The target was the head-tail adaptor protein from Vibrio: MITAGKLNQRITLYRTIEGKSPGGAPTVQLEKEASPWAELLQSSSGQSTGNDREQTLNGYQWKLRWRENIEPGHWMQWRGRWMKITGVNDSDPRRQELVLDADANPKSTPPPIKPEV

The starting design was an 83-residue minibinder: SEKIRRLIRKLIREIGELKEQIRISQFEIAVYEAKLKYNKKLSEEERRRIRKEIRYIQGNIKGWERETREATRLLIQALRELQ

Co-folded model of the target and the binder:
């Protein structure tokens, strides 16, 4: 019935910026891409049925209007919680929607956010 | 009936949420437009990125406006059936 009304969650997407330190060493930082509205397709419901294993239960799926510049390995935040994007499902040939797979307990930590000048 | 009253409450809540999302997004567009107009330090690449983001947000607003109209239509119908 109402599909766009389900885009009721605010997320922040970050892209990866590669650079070099003053000493020439490679660096990786995050830069905010956008804060779009999204639908939480998969909540903790499959994860809340009595299983305490965080690694198997921290998968999230997010639907948003199609947009570019999101890739696996990028990062997002939801309600202050970091998630690593593990999959980008761009199967809609009309490019109307995009589905993200995100891991709320990744084995790596997010790179630092690029500071403003 | 109770079914109709539950539907009415659901529709009122949904319309309110849609309007709030629209309002917030219109404010974001206004901030981006002010940035384009008054921040002379933006590169052409940054300007292109901002304009693309404005269009993306406008697309969401159009979708929410359509859903608001449909939810309002259904609300009016439900109110008539309640009588």
């Amino acid at each position: 019935m109402i599909t766009a009304g389900k885009l009721n969650q605010r997320i922040t997407l970050y892209r990866t910026i590669e650079g070099k330190s003053p000493g020439g060493a490679p660096t990786v930082q995050l830069e905010k891409e956008a804060s779009p509205w999204a639908e939480l397709l998969q909540s903790s419901s499959g994860q809340s049925t009595g299983n305490d294993r965080e690694q198997t239960l921290n998968g999230y799926q997010w639907k948003l209007r199609w947009r570019e510049n999101i890739e696996p390995g990028h990062w997002m935040q939801w309600r202050g919680r970091w998630m690593k994007i593990t999959g980008v499902n761009d199967s809609d040939p009309r490019r109307q929607e995009l589905v993200l797979d995100a891991d709320a307990n990744p084995k790596s930590t997010p790179p630092p956010i690029k500071p403003e000048v | 009936s109770e079914k109709i009253r539950r539907l009415i409450r659901k529709l009122i809540r949904e319309i309110g949420e849609l309007k709030e999302q629209i309002r917030i997004s219109q404010f974001e567009i206004a901030v981006y437009e002010a940035k384009l107009k008054y921040n002379k330090k933006l590169s052409e690449e940054e300007r292109r990125r901002i304009r693309k983001e404005i269009r993306y947000i406008q697309g969401n607003i159009k979708g929410w406006e359509r859903e608001t109209r449909e939810a309002t239509r259904l609300l009016i119908q439900a109110l008539r059936e309640l009588q």

The binder met the target with two helices. On helix 1, Q21 and I24 lay against target W37, and E28 paired with target R10. Helix 2 ran from a charged patch around target R15, R65, R67 and E68, past target W37, to the target's N-terminal residues T3, A4 and G5. All structures here were predicted, and every change in binding was a computational estimate rather than a measurement.

## Candidate 1: position 71

The edit was A to Y at position 71 on helix 2, where the alanine only grazed target I2. Predicted affinity was essentially unchanged, and the starting design remained the running best. The tyrosine found no lasting partner, which suggested that this position lay too far out for a large ring to help.

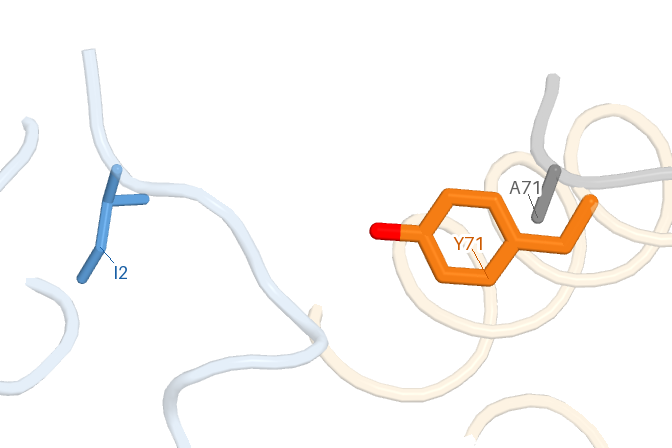
A to Y at position 71 is shown beside target I2, with the old side chain in gray, the new one in orange and target residues in blue. Only one of the repeated predictions is pictured each time, with dashes for its possible hydrogen bonds; the text counts only contacts that most of the models share.

## Candidate 2: positions 14, 53 and 60

This candidate combined E to M at position 14, E to Q at position 53 and N to I at position 60. On helix 1, E14 had brushed target I2. On helix 2, E53 had formed a salt bridge with target R67, and N60 a hydrogen bond with target R65.

It underperformed badly in silico and was dropped. No reliable bound arrangement emerged. Removing a charge and a hydrogen-bonding group opposite the target's arginines was a plausible cause, but no single edit could be blamed.

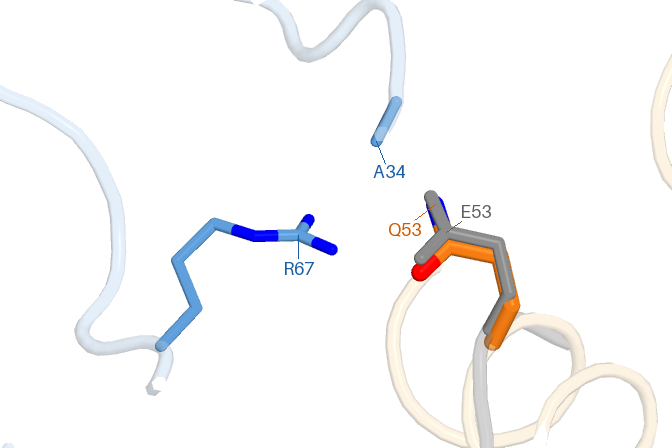
E to Q at position 53 is overlaid on the earlier design's pose, with target A34 and R67.

## Candidate 3: position 56

The edit Y to D at position 56 replaced a helix 2 ring that rested on target R65 and R67 and hydrogen-bonded to the backbone of target R65. Predicted affinity was far lower, so the starting design stayed. The variant could not be placed on the target with confidence. An acid might seem a natural partner for arginines, but aspartate probably lacked the reach and broad surface of the ring.

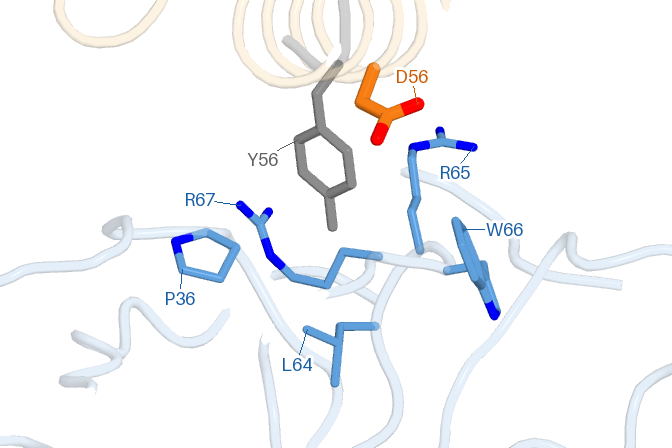
Y to D at position 56 is shown with target P36 and L64 through R67.

## Candidate 4: position 60

The edit was N to E at position 60, where the asparagine had hydrogen-bonded to target R65. The modelled interaction got much stronger, and this candidate became the running best.

E60 lay against target W37 and R65 and accepted a hydrogen bond from the backbone of target W37. Its extra methylene group apparently let it reach a main-chain donor that asparagine had not engaged, and its charge may have suited the nearby arginine.

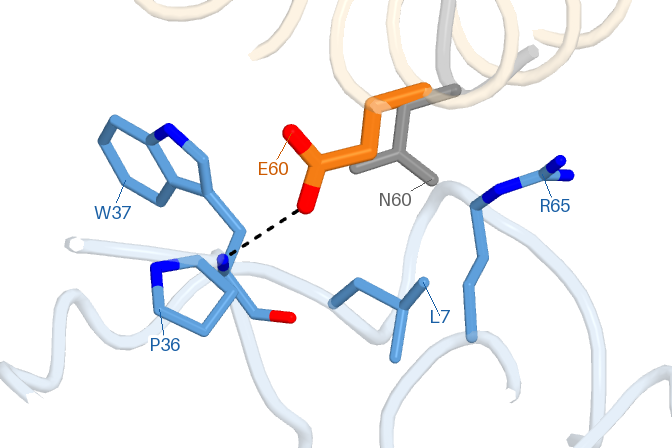
N to E at position 60 is shown with target L7, P36, W37 and R65.

## Candidate 5: positions 21, 52 and 60

The edits were Q to I at position 21, K to R at position 52 and E to D at position 60. Q21 had touched target N8 and W37, K52 on helix 2 had paired with target E68, and E60 had reached the backbone of target W37.

This candidate was expected to be a much weaker binder and was set aside. I21 and R52 kept their predecessors' partners, while D60 made a salt bridge with target R65 but lost target W37. The binder shifted: R49 gained a salt bridge with target E31, but hydrogen bonds from S25 to target W37 and from Y56 to the backbone of target R65 disappeared. The shorter acid was the likeliest cause, although it was not tested alone.

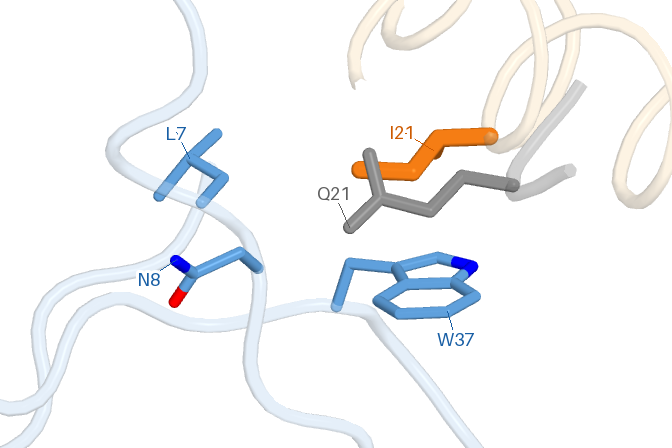
Q to I at position 21 is shown with target L7, N8 and W37.

## Candidate 6: positions 14, 17 and 67

Here E to L at position 14 and E to Q at position 17 came with E to D at position 67. The first two glutamates, on helix 1, had no stable partner, while E67 on helix 2 sat against target T3 and A4.

Predicted affinity was higher, and all three edits were carried forward. L14 settled against target I2, and Q17 hydrogen-bonded to the backbone of target G5. D67 touched target I2 and A4 and bonded to the backbone of target T3, A4 and G5. Nearby, Q21 gained a bond to the backbone of target L7, and E70 met target I2. The edits probably improved the fit around the target's N-terminus, where a short acid could cap the start of a helix, but their separate contributions were unknown.

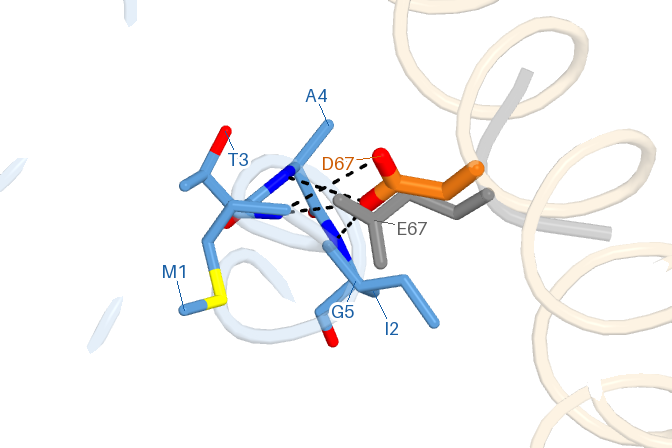
E to D at position 67 is shown with target M1 through G5.

## Candidate 7: position 56

The edit Y to D at position 56 was repeated on the new running best, whose tyrosine lay against target P36, R65 and R67. The modelled interaction got far weaker, and tyrosine was retained. D56 only skimmed target R67, and E60, W64 and D67 each lost hydrogen bonding to the target backbone. The ring therefore seemed to help seat much of helix 2.

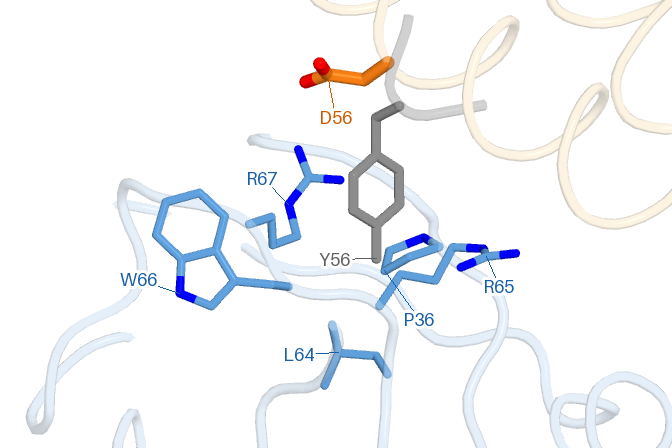
Y to D at position 56 appears beside target P36, R65 and R67.

## Candidate 8: position 28

The edit E to D at position 28 shortened the helix 1 acid that paired with target R10. The candidate performed about equally in silico and was not adopted. D28 kept the salt bridge, perhaps because the flexible arginine could accommodate either length.

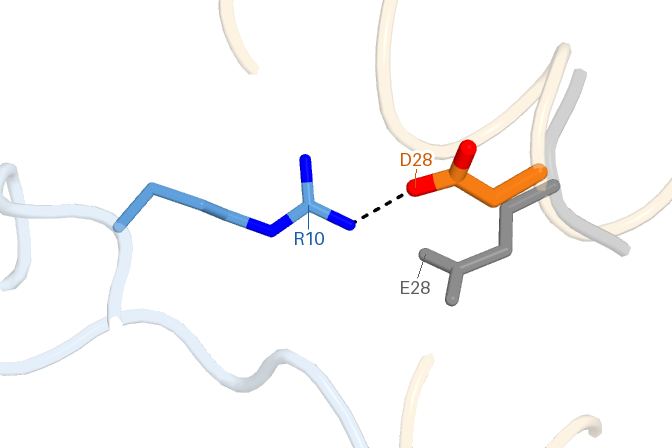
E to D at position 28 is shown with target R10.

## Candidate 9: position 17

The edit was Q to R at position 17, where glutamine bonded to the backbone of target G5. Predicted affinity hardly moved, and Q17 stayed. Arginine preserved that bond and also touched target N8, but the added contact apparently counted for little.

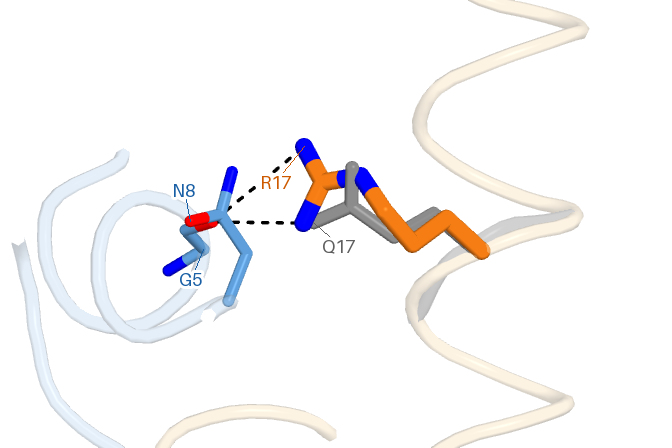
Q to R at position 17 is shown with target G5 and N8.

## Candidate 10: positions 24, 52 and 56

This candidate joined I to R at position 24, K to V at position 52 and Y to F at position 56. I24 had leaned on target W37, K52 had paired with target E68, and the Y56 hydroxyl had bonded to the backbone of target R65.

It was expected to be a weaker binder and was not kept. R24 still touched target W37 but brought a positive charge near target R10, and V52 lost the salt bridge. F56 kept the ring contacts with target P36, R65 and R67 without the hydrogen bond. Any of these could have contributed, though the smaller drop than with aspartate at 56 was consistent with the ring itself being useful.

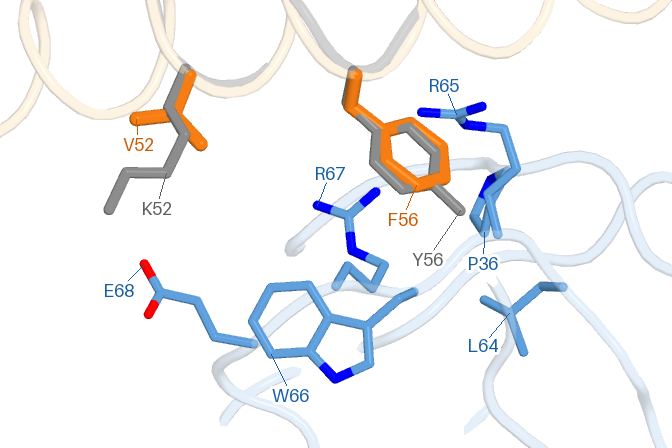
Y to F at position 56 and K to V at position 52 are shown with target P36 and L64 through E68.

## Candidate 11: position 56

The edit Y to E at position 56 put a longer acid in place of the ring lying on target P36, R65 and R67. Predicted affinity fell steeply, leaving the running best unchanged. E56 made only marginal contact with target R65 and R67, and binder E46 came close to the like-charged target E31. Extra length did not appear to make an acid a substitute for aromatic packing.

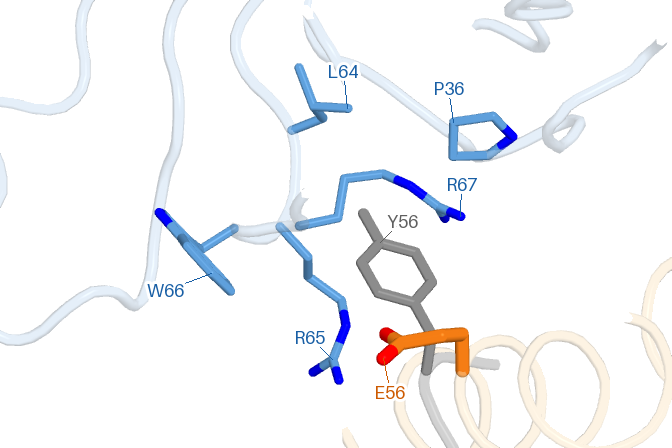
Y to E at position 56 is shown with target P36, R65 and R67.

## Candidate 12: position 56

With Y to Q at position 56, a neutral amide replaced the tyrosine that covered the same patch and bonded to the backbone of target R65. The candidate underperformed by a wide margin in silico and was discarded.

Q56 found a hydrogen bond to the backbone of target W66, but E60 and W64 lost their bonds to the target backbone, and D67 no longer nestled against target A4. Because a neutral residue also fared poorly, the missing ring explained these results better than negative charge did.

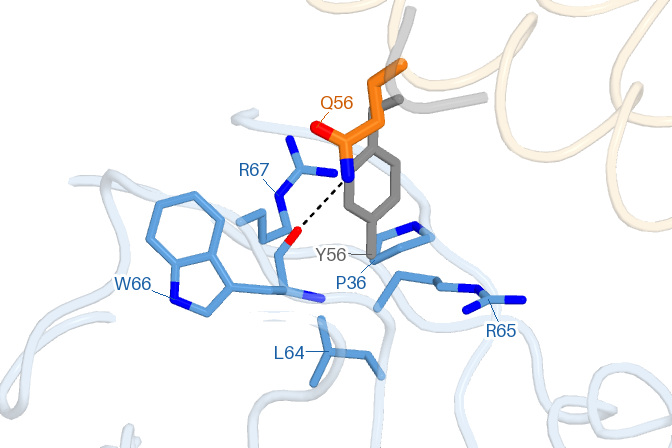
Y to Q at position 56 is shown with target P36, R65, W66 and R67.

## Candidate 13: position 21

The edit was Q to M at position 21, where glutamine touched target W37 and bonded to the backbone of target L7. The modelled interaction held roughly level, and Q21 was kept. M21 lay against target N8 and W37 without that bond, while Q17 lost its bond to target G5 and R49 its packing against target R15. Nonpolar contact may have offset those losses.

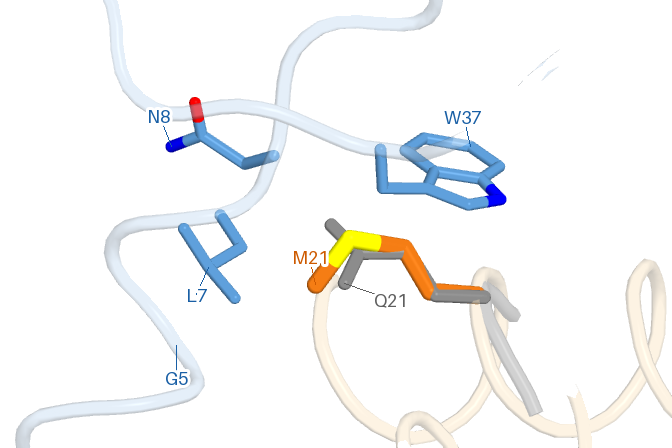
Q to M at position 21 is shown with target G5, L7, N8 and W37.

## Candidate 14: position 59

The edit G to Q at position 59 added a side chain where helix 2 had only lightly touched target R65. The result was expected to be a far weaker binder, so glycine remained.

Q59 itself made little contact, but Y56 lost its packing against target P36 and R65 and its bond to the latter's backbone. New contacts from K52 to target E68 and from E60 to target R65 did not compensate. Glycine probably left the room that target R65 needed to lie beside the tyrosine.

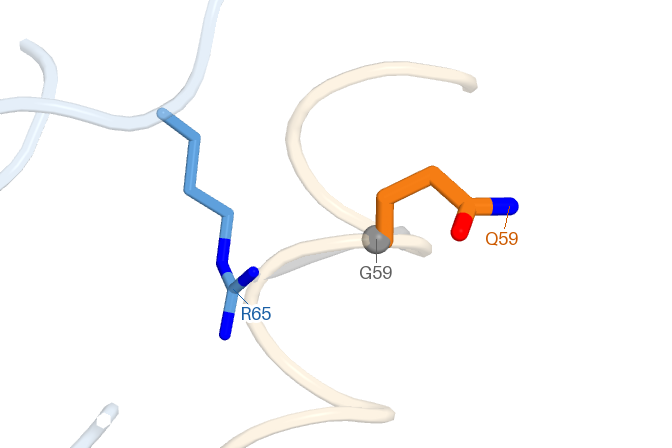
G to Q at position 59 is shown with target R65.

## Candidate 15: position 21

The edit Q to R at position 21 replaced the glutamine that contacted target L7 and W37. Predicted affinity was similar, and the running best stood. R21 bonded to the backbone of target G5 and L7 and rested on target N8 and W37. However, Q17 lost its bond to target G5 and I24 its contact with target W37, so gains and losses may have cancelled.

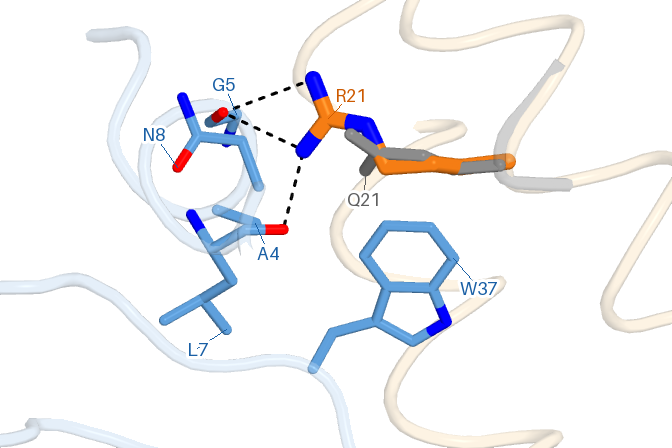
Q to R at position 21 is shown with target A4, G5, L7, N8 and W37.

## Candidate 16: position 49

The edit was R to Y at position 49 on helix 2, where the arginine sat against the similarly charged target R15. The candidate roughly tied with the running best in silico and was not carried forward. Y49 removed the like-charge pairing and bonded to the backbone of target E33. These contacts did not explain the lack of benefit.

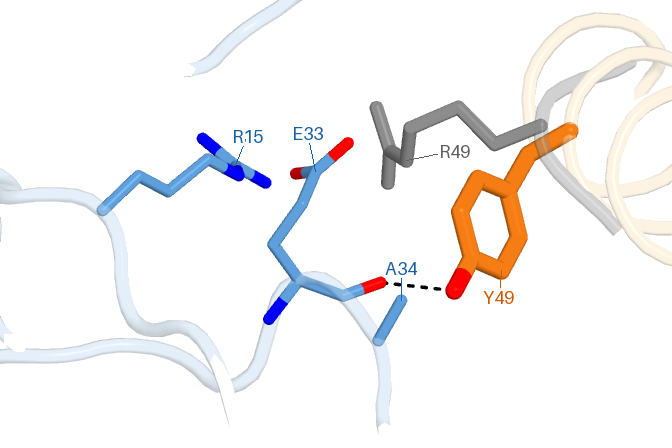
R to Y at position 49 is shown with target R15, E33 and A34.

## Candidate 17: positions 17, 56 and 70

The edits were Q to H at position 17, Y to R at position 56 and E to A at position 70. Q17 had bonded to target G5, Y56 had covered target P36, R65 and R67, and E70 on helix 2 had touched target I2.

Predicted affinity was much lower, and none of the edits was kept. The prediction gave no dependable placement for the binder. Exchanging the ring for a positive charge between target arginines was the leading suspect, but the other edits could not be cleared.

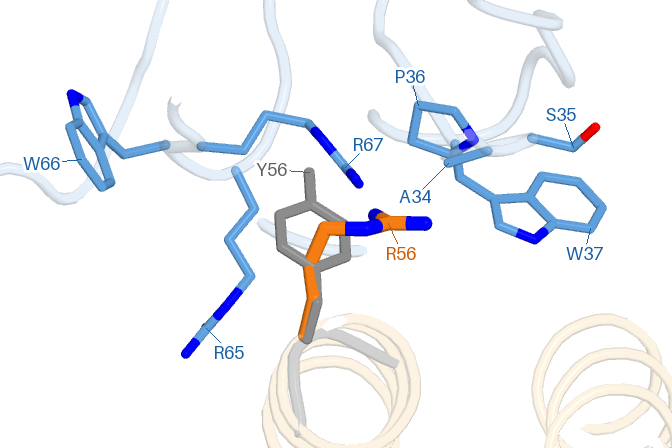
Y to R at position 56 is overlaid on the earlier design's pose, with target A34 through W37 and R65 through R67.

## Candidate 18: position 64

The edit was W to F at position 64 on helix 2, where tryptophan lay against target A4 and W37 and bonded to the backbone of target A4. The modelled interaction got stronger, making this the running best. F64 kept both packing partners without the hydrogen bond. The smaller ring may have fitted more comfortably, though the contacts alone did not account for the gain.

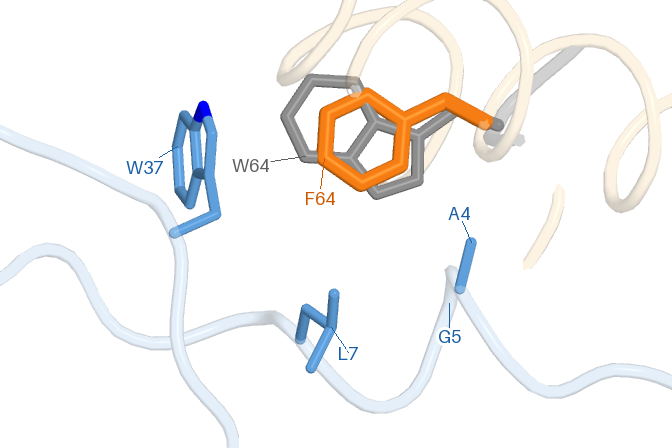
W to F at position 64 is shown with target A4, G5, L7 and W37.

## The overall best design

Candidate 18 was the best overall: SEKIRRLIRKLIRLIGQLKEQIRISQFEIAVYEAKLKYNKKLSEEERRRIRKEIRYIQGEIKGFERDTREATRLLIQALRELQ

It differed from the start by carrying L14, Q17, E60, F64 and D67. Its interface was predicted with confidence, and it was expected to be a far stronger binder than the starting design.

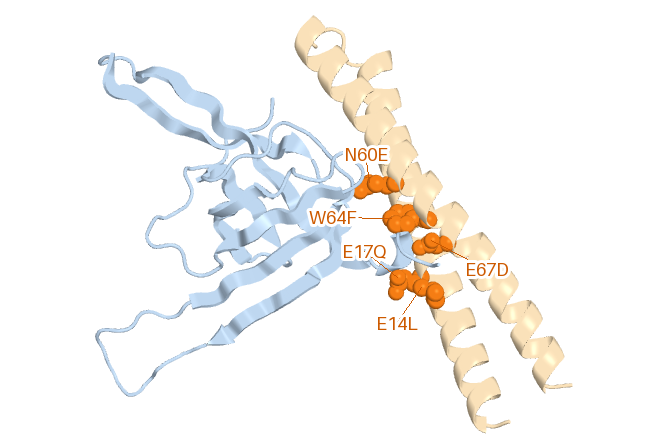
The whole final complex is shown with the target in pale blue, the binder in pale orange and the side chains that differ from the start as orange spheres.

## What this target wants from a binder

The predictions favored an interface carried by helix 2. They preferred tyrosine at 56 against target P36, R65 and R67, glycine at 59 beside it, a glutamate at 60 long enough to reach the backbone of target W37, and phenylalanine at 64 against target A4 and W37. Around the target's N-terminus, they favored nonpolar L14, neutral Q17 and the short acid D67 as a set. The best design also kept I24 against target W37 and salt bridges from E28, K52 and E53 to target R10, E68 and R67, respectively.

Binder positions 17, 21, 28, 49 and 71 tolerated the single edits tried without clear predicted gain. The predictions argued most strongly against replacing the ring at 56 with an acid or amide and against glutamine's bulk at 59. With less certainty, because the edits came in groups, they also disfavored aspartate or isoleucine at 60, arginine at 24 or 56, and loss of the charges at 52 and 53.